The starting design is a nanobody modelled against an acylphosphatase from Lachnospiraceae, with all three CDR loops resting on a face formed by a helix and neighbouring strands.

Starting design: DVQLVESGGGVVQPGGSLRLSCVASGYTYSIYIMGWYRQAPGKEREKVAHITRNGYTSYADSAKGRFTISRDESKNTVYLQMNSLRPEDTAAYYCRATASYRSGEYWGQGTLVTVSS

Target: MNKKIRRRFCFKGHVQGVGFRYKTYYLAQKYNVTGWVQNEFDGSVTSEVQGDEVSVDLILQALFNDRYIRIDDMETKALPLEENERGFAMRN

The predicted pose of the binder on its target:
């Protein structure tokens, strides 16, 4: 079984107004990942995702491979698991 | 795990050129961004350049027009071509990878670049 992880990502580039949050939400449902995704005032997108390592990686692969999303930089931070988190939220 | 090994550093005259290489090995399928940072004695480590897995590049202002980052995806190798070198480019140059796996961030041990006047 793959290890369950939680990661915070900050995506920079052409990442707002291109369906980023919707795609992340859709992928989270598909791969049973919990967390949230949010537009930031500075034009970046921040997300926290929690799930098995393979599922998190499949989400990143799909985001980087999207025709309209252009990720120019990504910061990542390992976080403690949220024991009772359910679902995936599209915030702001 | 992911391991990064740099090479290509050395001593050059001002105005000279060097090409740095960084080879990634291990679980490299999870690497999304590779790039170069540098640290001069007594200074903070600073970004020089990076390249995403889709080929988008980013450069620090100090590197624009003089340095070129490139990638050989089939070998998991990233290069930094450094032209028109100046004494202020003297630093240890470190390869960095951003990944989804484990720690999410990996660093090489560094390669020294000395530009002597």

Nanobody numbering here is simply sequential. Its Tyr32 in CDR1 lies against the target's Leu60, Gln61, Phe64 and Met74 and hydrogen-bonds to Asp57. CDR2 reaches target Phe64, Arg70, Asp72 and Asp73, while CDR3 meets target Arg7, Glu53, Asp57 and Met74.

Every structure and effect comes from comparing computer predictions, and none is measured. Substitutions are always in the binder, and each trial modifies the running best, initially the starting design.

Problem: Ser100 in CDR3 hydrogen-bonds to target Asp57. Does tyrosine in its place enhance predicted affinity?

Solution: Yes, enhanced, and this becomes the running best. The ring lies against target Phe9, Glu53, Asp57 and Leu60, and the backbone bonds to Arg7. Broader coverage probably outweighs the lost serine bond.

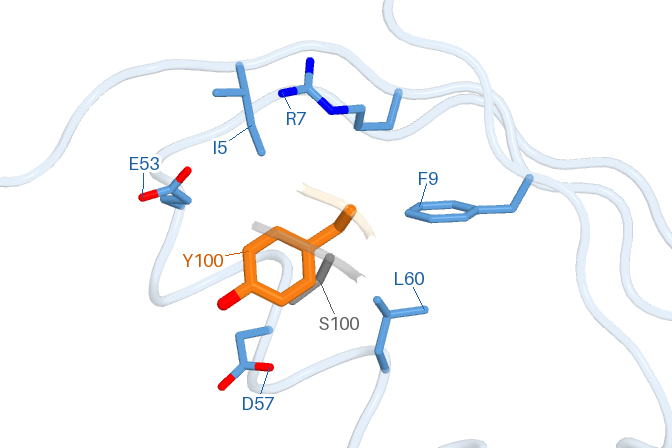
Tyrosine in place of Ser100 near target Phe9, Glu53, Asp57 and Leu60, with the old side chain gray, the new orange and target residues blue. Dashes in these pictures mark polar contacts in a single prediction; some don't hold up in repeat predictions, and the text doesn't count them.

Problem: Binder Tyr27 bonds to target Glu53, Thr52 touches target Phe64, Tyr100 sits as described, and Ser103 grazes target Thr76. Would you expect phenylalanine, asparagine, arginine and glutamate in their respective places to help engagement?

Solution: No, they should hinder it greatly. Phe27 loses contact, and Arg100 pairs with target Asp57 but leaves Phe9 and Leu60. The salt bridge apparently cannot offset the combined losses.

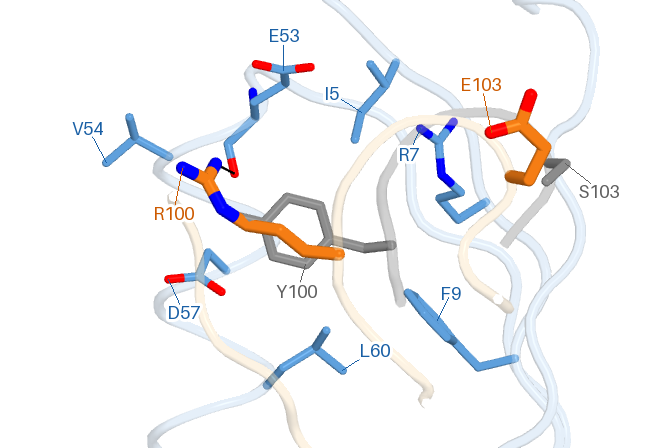
Arg100 and Glu103 with target Arg7, Phe9, Glu53 and Asp57.

Problem: Binder Arg53 pairs with target Asp57, while Tyr56, Thr98 and Ser103 touch the target's Arg70, Met74 and, faintly, Thr76. With histidine, arginine, isoleucine and glycine in their respective places, where does the variant land?

Solution: On par in the prediction, so the running best stands. The binder shifts, His53 loses contact, and Arg56 pairs with target Asp72 despite the like-charged Arg70 nearby. Gains and losses may cancel.

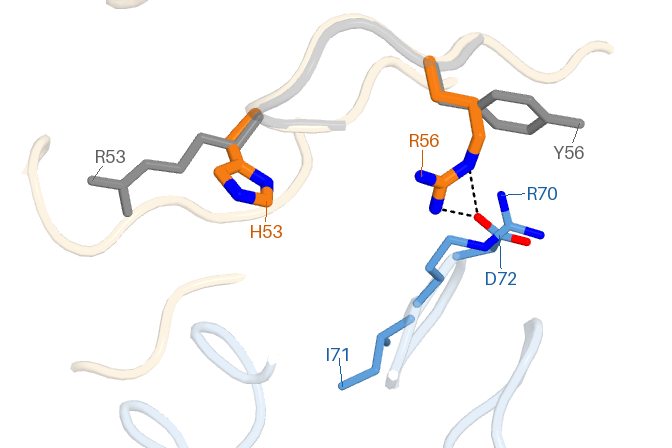
Arg56 and His53 with target Arg70 and Asp72, the old binder overlaid on the new pose.

Problem: Binder Tyr32 and Tyr100 cover the target helix, Asn54 bonds to target Phe64's backbone, and Tyr56 touches target Arg70. Is predicted affinity enhanced by histidine in place of Tyr32, serine of Asn54, asparagine of Tyr56 and isoleucine of Tyr100?

Solution: No, sharply diminished. The binder moves, His32 keeps only target Phe64, and Ser54 loses contact. Removing three tyrosines together probably strips away too much packing.

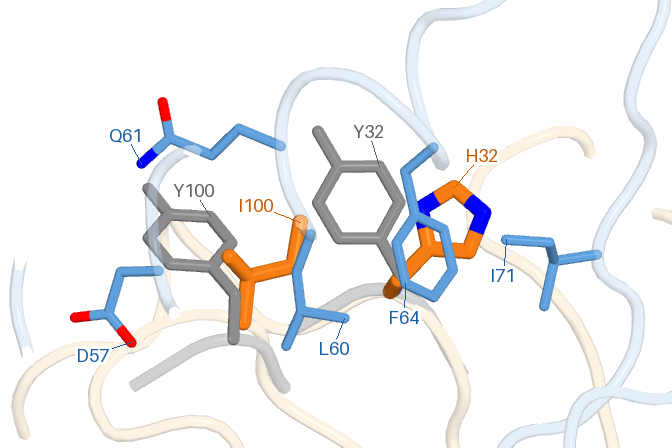
Ile100 and His32 with target Leu60, Gln61 and Phe64, the old binder overlaid on the new pose.

Problem: Arg53 in CDR2 forms a salt bridge with target Asp57. Would you expect valine in its place to help?

Solution: No, it should hinder engagement. Val53 touches target Phe64, and binder Tyr29 takes over from Tyr27 at target Glu53. In this setting, the new packing seems not to repay the lost bridge.

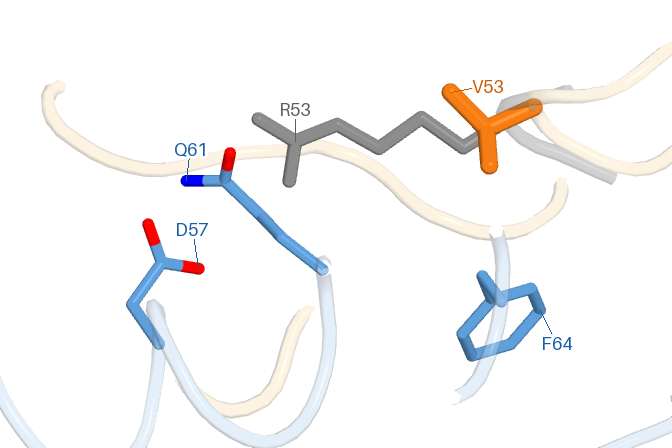
Valine in place of Arg53 near target Asp57 and Phe64.

Problem: Binder Thr98 touches target Met74, Tyr100 spans target Phe9 and the helix, and Tyr101 grazes target Arg7 and Glu53. Where does the design land with isoleucine, alanine and threonine in their respective places, plus valine in place of the salt-bridging Arg53?

Solution: Above the running best in the prediction, and all four carry forward. Ile98 reaches target Met74 and Thr76, Ala100 fits against target Val56 and Asp57, and binder Tyr29 again settles on the helix. Since valine alone loses ground, the CDR3 substitutions collectively seem responsible, perhaps through a closer fit.

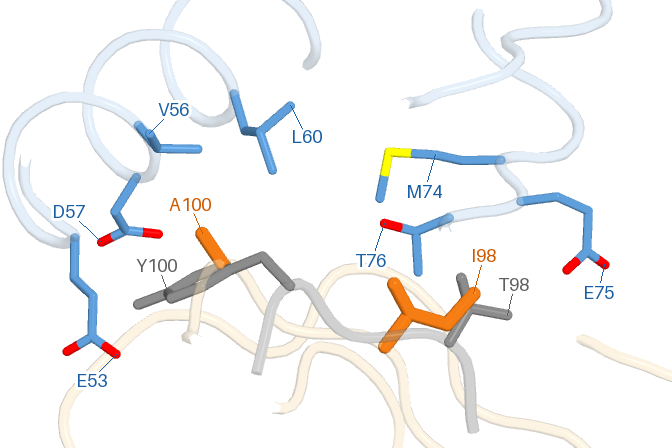
Ala100 and Ile98 with target Val56, Asp57, Met74 and Thr76.

Problem: Binder Ser30 grazes the target helix, Tyr32 grips it, Ile33 touches target Asp73 and Met74, and Tyr56 meets target Arg70. Do glutamate, histidine, phenylalanine and arginine in their respective places enhance predicted affinity?

Solution: No, greatly diminished. The binder repositions, Glu30 has no stable partner, and His32 again holds only target Phe64. Histidine may be too small and polar for this patch.

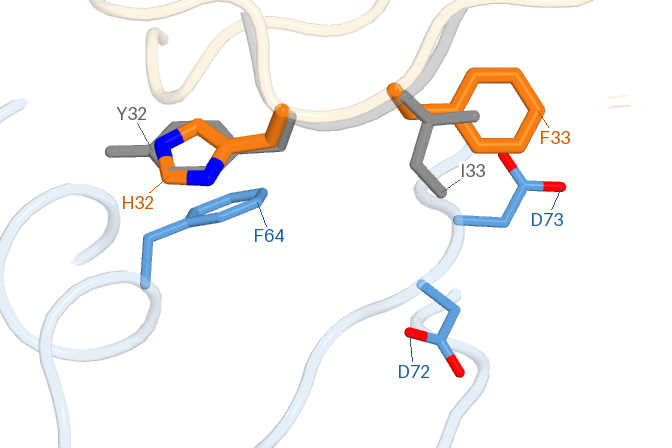
His32 and Phe33 with target Phe64, Asp72 and Asp73, the old binder overlaid on the new pose.

Problem: Binder Tyr32 bonds to target Asp57 and Gln61, and Tyr56 touches target Arg70. Would you expect phenylalanine in place of Tyr32 and arginine in place of Tyr56 to help?

Solution: Yes, they should, and both are kept. Phe32 preserves the packing on target Leu60, Phe64 and Met74, while binder Ser30 now bonds to target Asp57 and Gln61, perhaps standing in for the missing hydroxyl. Arg56 stays against target Arg70, and its contribution is unclear.

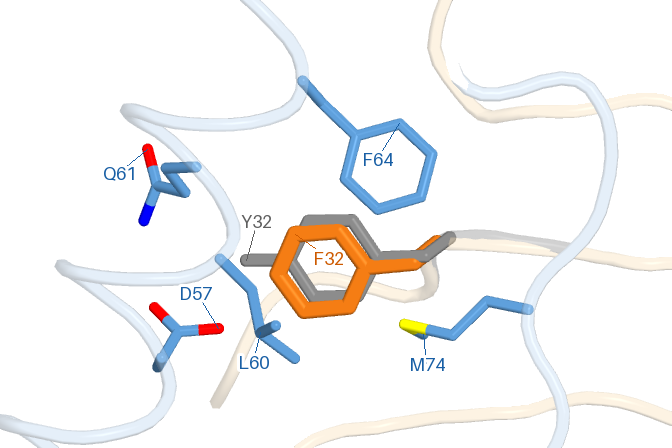
Phenylalanine in place of Tyr32 among target Asp57, Leu60, Phe64 and Met74.

Problem: Binder Phe32 fills that patch, and Thr101 brushes target Ile5, Arg7 and Glu53. Where does the design land with tyrosine in place of Phe32 and proline in place of Thr101?

Solution: Far below the running best, as modelled. Tyr32 bonds to target Asp57 but misses Met74, and binder Tyr29 leaves target Glu53 and Val54. Tyrosine has served here before, so proline may be straining this version of CDR3.

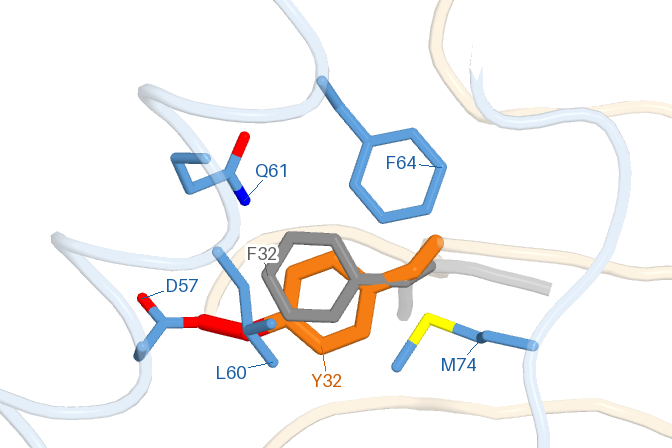
Tyrosine in place of Phe32 among target Asp57, Leu60, Phe64 and Met74.

Problem: Binder Phe32 touches target Asp57, Leu60, Gln61, Phe64 and Met74. Does leucine in its place enhance predicted affinity?

Solution: No, steeply diminished. Leu32 keeps the hydrophobic partners but loses target Asp57 and Gln61. Hydrophobicity alone seems insufficient without a broad ring.

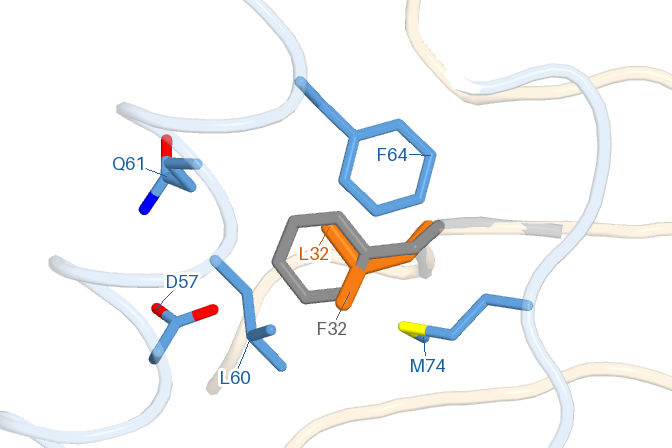
Leucine in place of Phe32 among target Asp57, Leu60, Gln61 and Phe64.

Problem: Binder Arg96 pairs with target Glu75, and Phe32 spans the hydrophobic patch. Would you expect lysine in place of Arg96 and serine in place of Phe32 to help?

Solution: No, they should hinder engagement. Ser32 touches only target Phe64, probably leaving the patch underfilled. Lys96 pairs with target Asp73 and bonds to Met74's backbone, which may soften the loss.

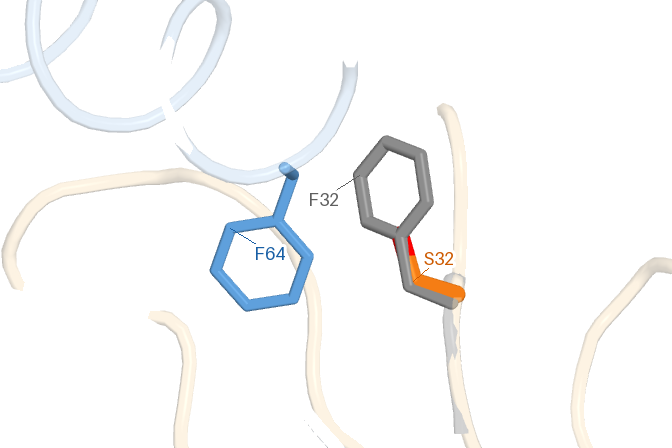
Serine in place of Phe32 beside target Phe64, the old binder overlaid on the new pose.

Problem: Binder Phe32 and Ile33 share target Met74, Thr101 grazes target Glu53, and Arg102 touches target Ile5 and bonds through its backbone to Arg7 and Glu53. With tyrosine, valine, proline and glycine in their respective places, where does the variant land?

Solution: Above the running best in the prediction, and it takes over. Tyr32 bonds to target Asp57 and Gln61, though Val33 only grazes target Met74. Pro101 rests on target Glu53, Gly102's backbone bonds to it, and the backbones of Ala99 and Ala100 bond to target Arg7. Flexible glycine may let the loop accommodate proline.

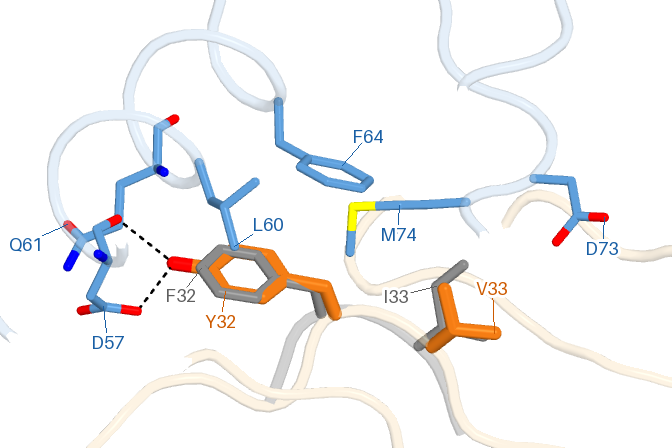
Tyr32 and Val33 with target Asp57, Phe64, Asp73 and Met74.

Problem: Binder Asn54 bonds to target Phe64's backbone, Ala99 to target Arg7, and Pro101 and Gly102 meet target Glu53. Is predicted affinity enhanced by tyrosine in place of Asn54, glutamine of Ala99, glutamate of Pro101 and tyrosine of Gly102?

Solution: No, much diminished. Tyr54 trades a hydrogen bond for packing, Gln99 loses contact, and the backbones of Glu101 and Tyr102 bond to target Arg7. Larger residues plausibly disrupt the compact loop.

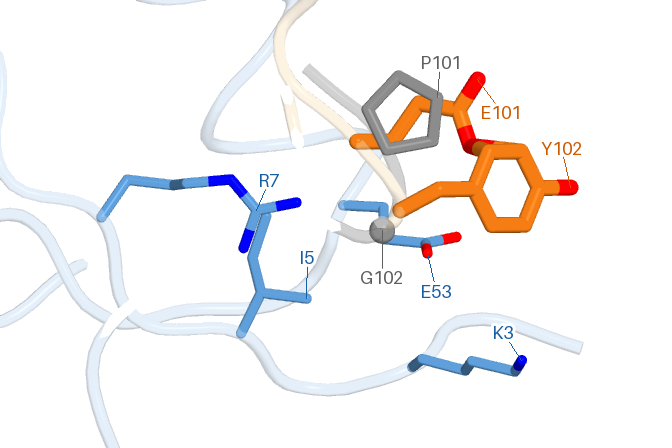
Tyr102 and Glu101 with target Ile5, Arg7 and Glu53.

Problem: Binder Val53 touches target Phe64, Arg56 now pairs with target Asp72, and Ala99 and Pro101 meet target Arg7 and Glu53. Would you expect leucine, valine, glutamine and histidine in their respective places to help?

Solution: No, they should hinder engagement. Leu53 keeps its contact and His101 bonds to target Glu53's backbone, but Val56 cannot form the salt bridge and Gln99 loses the bond to target Arg7. Those losses may dominate.

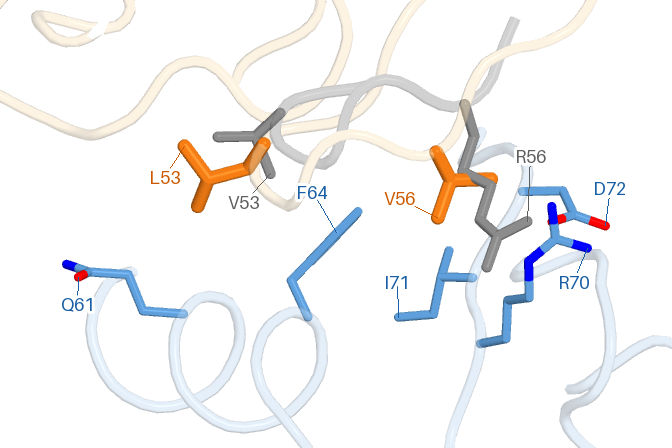
Val56 and Leu53 with target Phe64, Arg70 and Asp72.

Problem: Binder Tyr29 lies on target Glu53, Val54 and Asp57, and Thr52 on target Asp72. Where does the design land with tryptophan in place of Tyr29 and serine in place of Thr52?

Solution: Far below the running best, as computed. Trp29 leaves target Glu53 for Leu58 and Gln61, Ser52 makes only faint contact, and binder Tyr32 loses target Met74. The larger ring may unsettle CDR1.

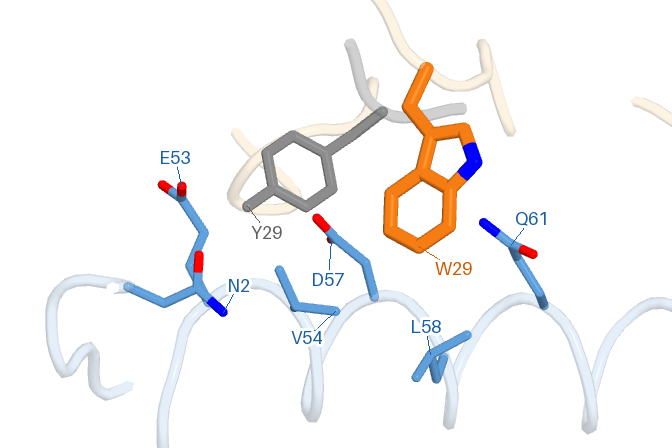
Tryptophan in place of Tyr29 near target Glu53, Val54, Leu58 and Gln61.

Problem: Binder Ser30 grazes the target helix, Tyr32 anchors on it, Arg56 pairs with target Asp72, and Ile98 covers target Met74 and Thr76. Do threonine, glycine, asparagine and valine in their respective places enhance predicted affinity?

Solution: No, severely diminished. The binder shifts, Gly32 scarcely reaches target Phe64, Asn56 loses the bridge, and Val98 loses target Thr76. The missing ring is a likely contributor.

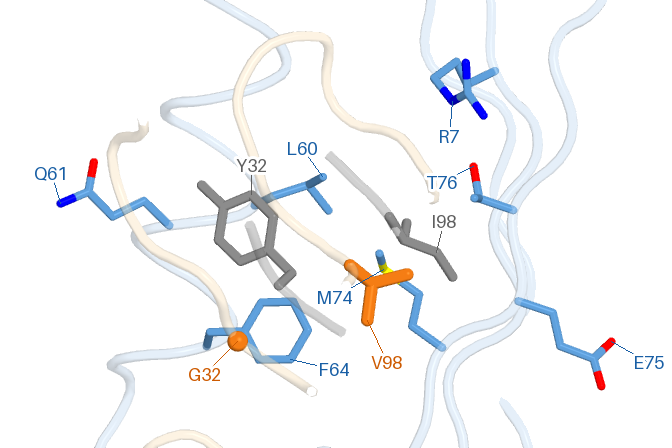
Gly32 and Val98 with target Leu60, Phe64, Met74 and Thr76.

Problem: Binder Arg96 pairs with target Glu75, and Gly102's backbone bonds to target Glu53. Would you expect isoleucine in place of Arg96 and arginine in place of Gly102 to help?

Solution: No, they should hinder engagement. Ile96 loses contact, Arg102 merely rests on target Glu53, and binder Tyr29 leaves the helix, suggesting a disturbed fit.

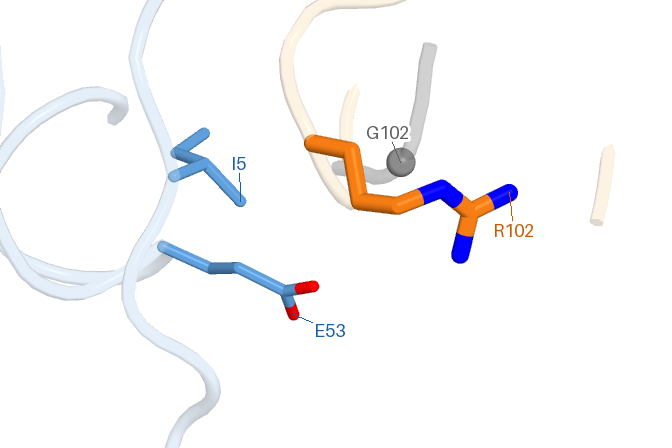
Arginine in place of Gly102 near target Ile5 and Glu53.

Problem: Binder Ser30 and Tyr32 face the target helix, His50 bonds to target Asp72's backbone, and Gly102 to target Glu53. With tyrosine, histidine, tyrosine and alanine in their respective places, where does the variant land?

Solution: Far below the running best in the prediction. The binder moves, His32 loses target Met74, and neither His32 nor Tyr50 keeps its predecessor's hydrogen bonding. Ala102's new backbone bonds apparently cannot compensate.

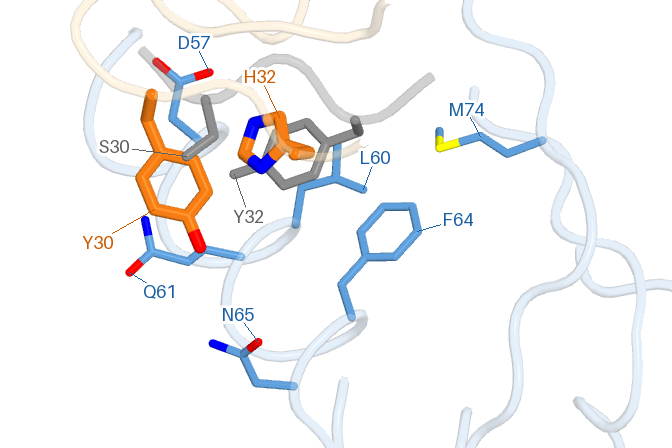
His32 and Tyr30 with target Asp57, Gln61, Phe64 and Met74.

Problem: Binder Gly102 bonds through its backbone to target Glu53. Does arginine in its place, alone, enhance predicted affinity?

Solution: No, greatly diminished. Arg102's backbone bonds to target Arg7, but their positive charges sit close, and binder Tyr29 loses target Glu53 and Val54. Earlier running bests tolerate Arg102, so the need for glycine may depend on neighbouring Pro101. The contacts do not explain why adding Ile96 makes the loss milder.

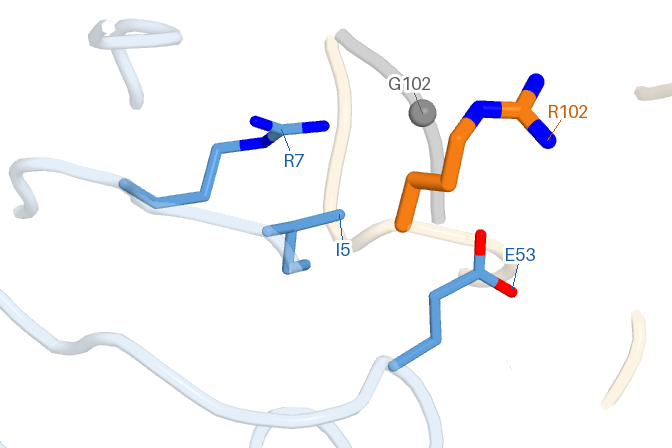
Arginine in place of Gly102 near target Ile5, Arg7 and Glu53.

The best design overall comes from the trial introducing Tyr32, Val33, Pro101 and Gly102, and it retains Val53, Arg56, Ile98 and Ala100. It is predicted to bind far better than the start, with a confidently modelled interface.

Final design: DVQLVESGGGVVQPGGSLRLSCVASGYTYSIYVMGWYRQAPGKEREKVAHITVNGRTSYADSAKGRFTISRDESKNTVYLQMNSLRPEDTAAYYCRAIAAPGSGEYWGQGTLVTVSS

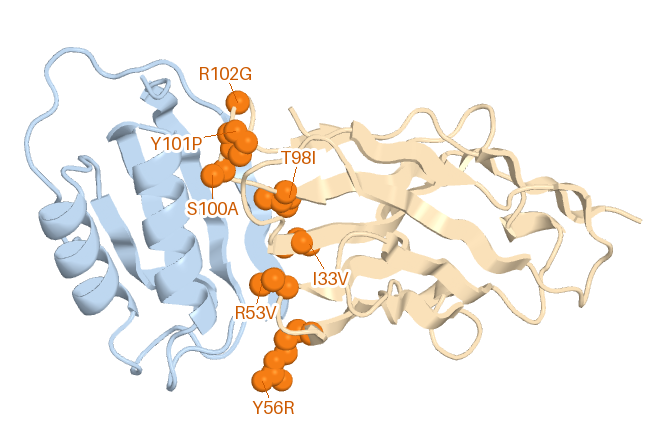
The final complex, with the target pale blue, the binder pale orange and side chains differing from the start as orange spheres.

The predictions favor tyrosine or phenylalanine at binder position 32, covering target Leu60, Phe64 and Met74, with Tyr32 or Ser30 hydrogen-bonding to target Asp57 and Gln61. Around this anchor, the favored design places Tyr29 along the helix, Val53 on target Phe64 and Ile98 on target Met74 and Thr76, with His50 and Asn54 bonding to the target's backbone. Positive side chains at binder positions 47, 56 and 96 complement target Asp72, Asp73 and Glu75, though their separate contributions are untested. A compact CDR3 of Ala99, Ala100, Pro101 and Gly102 offers its backbone to target Arg7 and Glu53. The predictions disfavor smaller or nonaromatic residues at binder position 32, Pro101 without glycine beside it and, less certainly, tryptophan at position 29.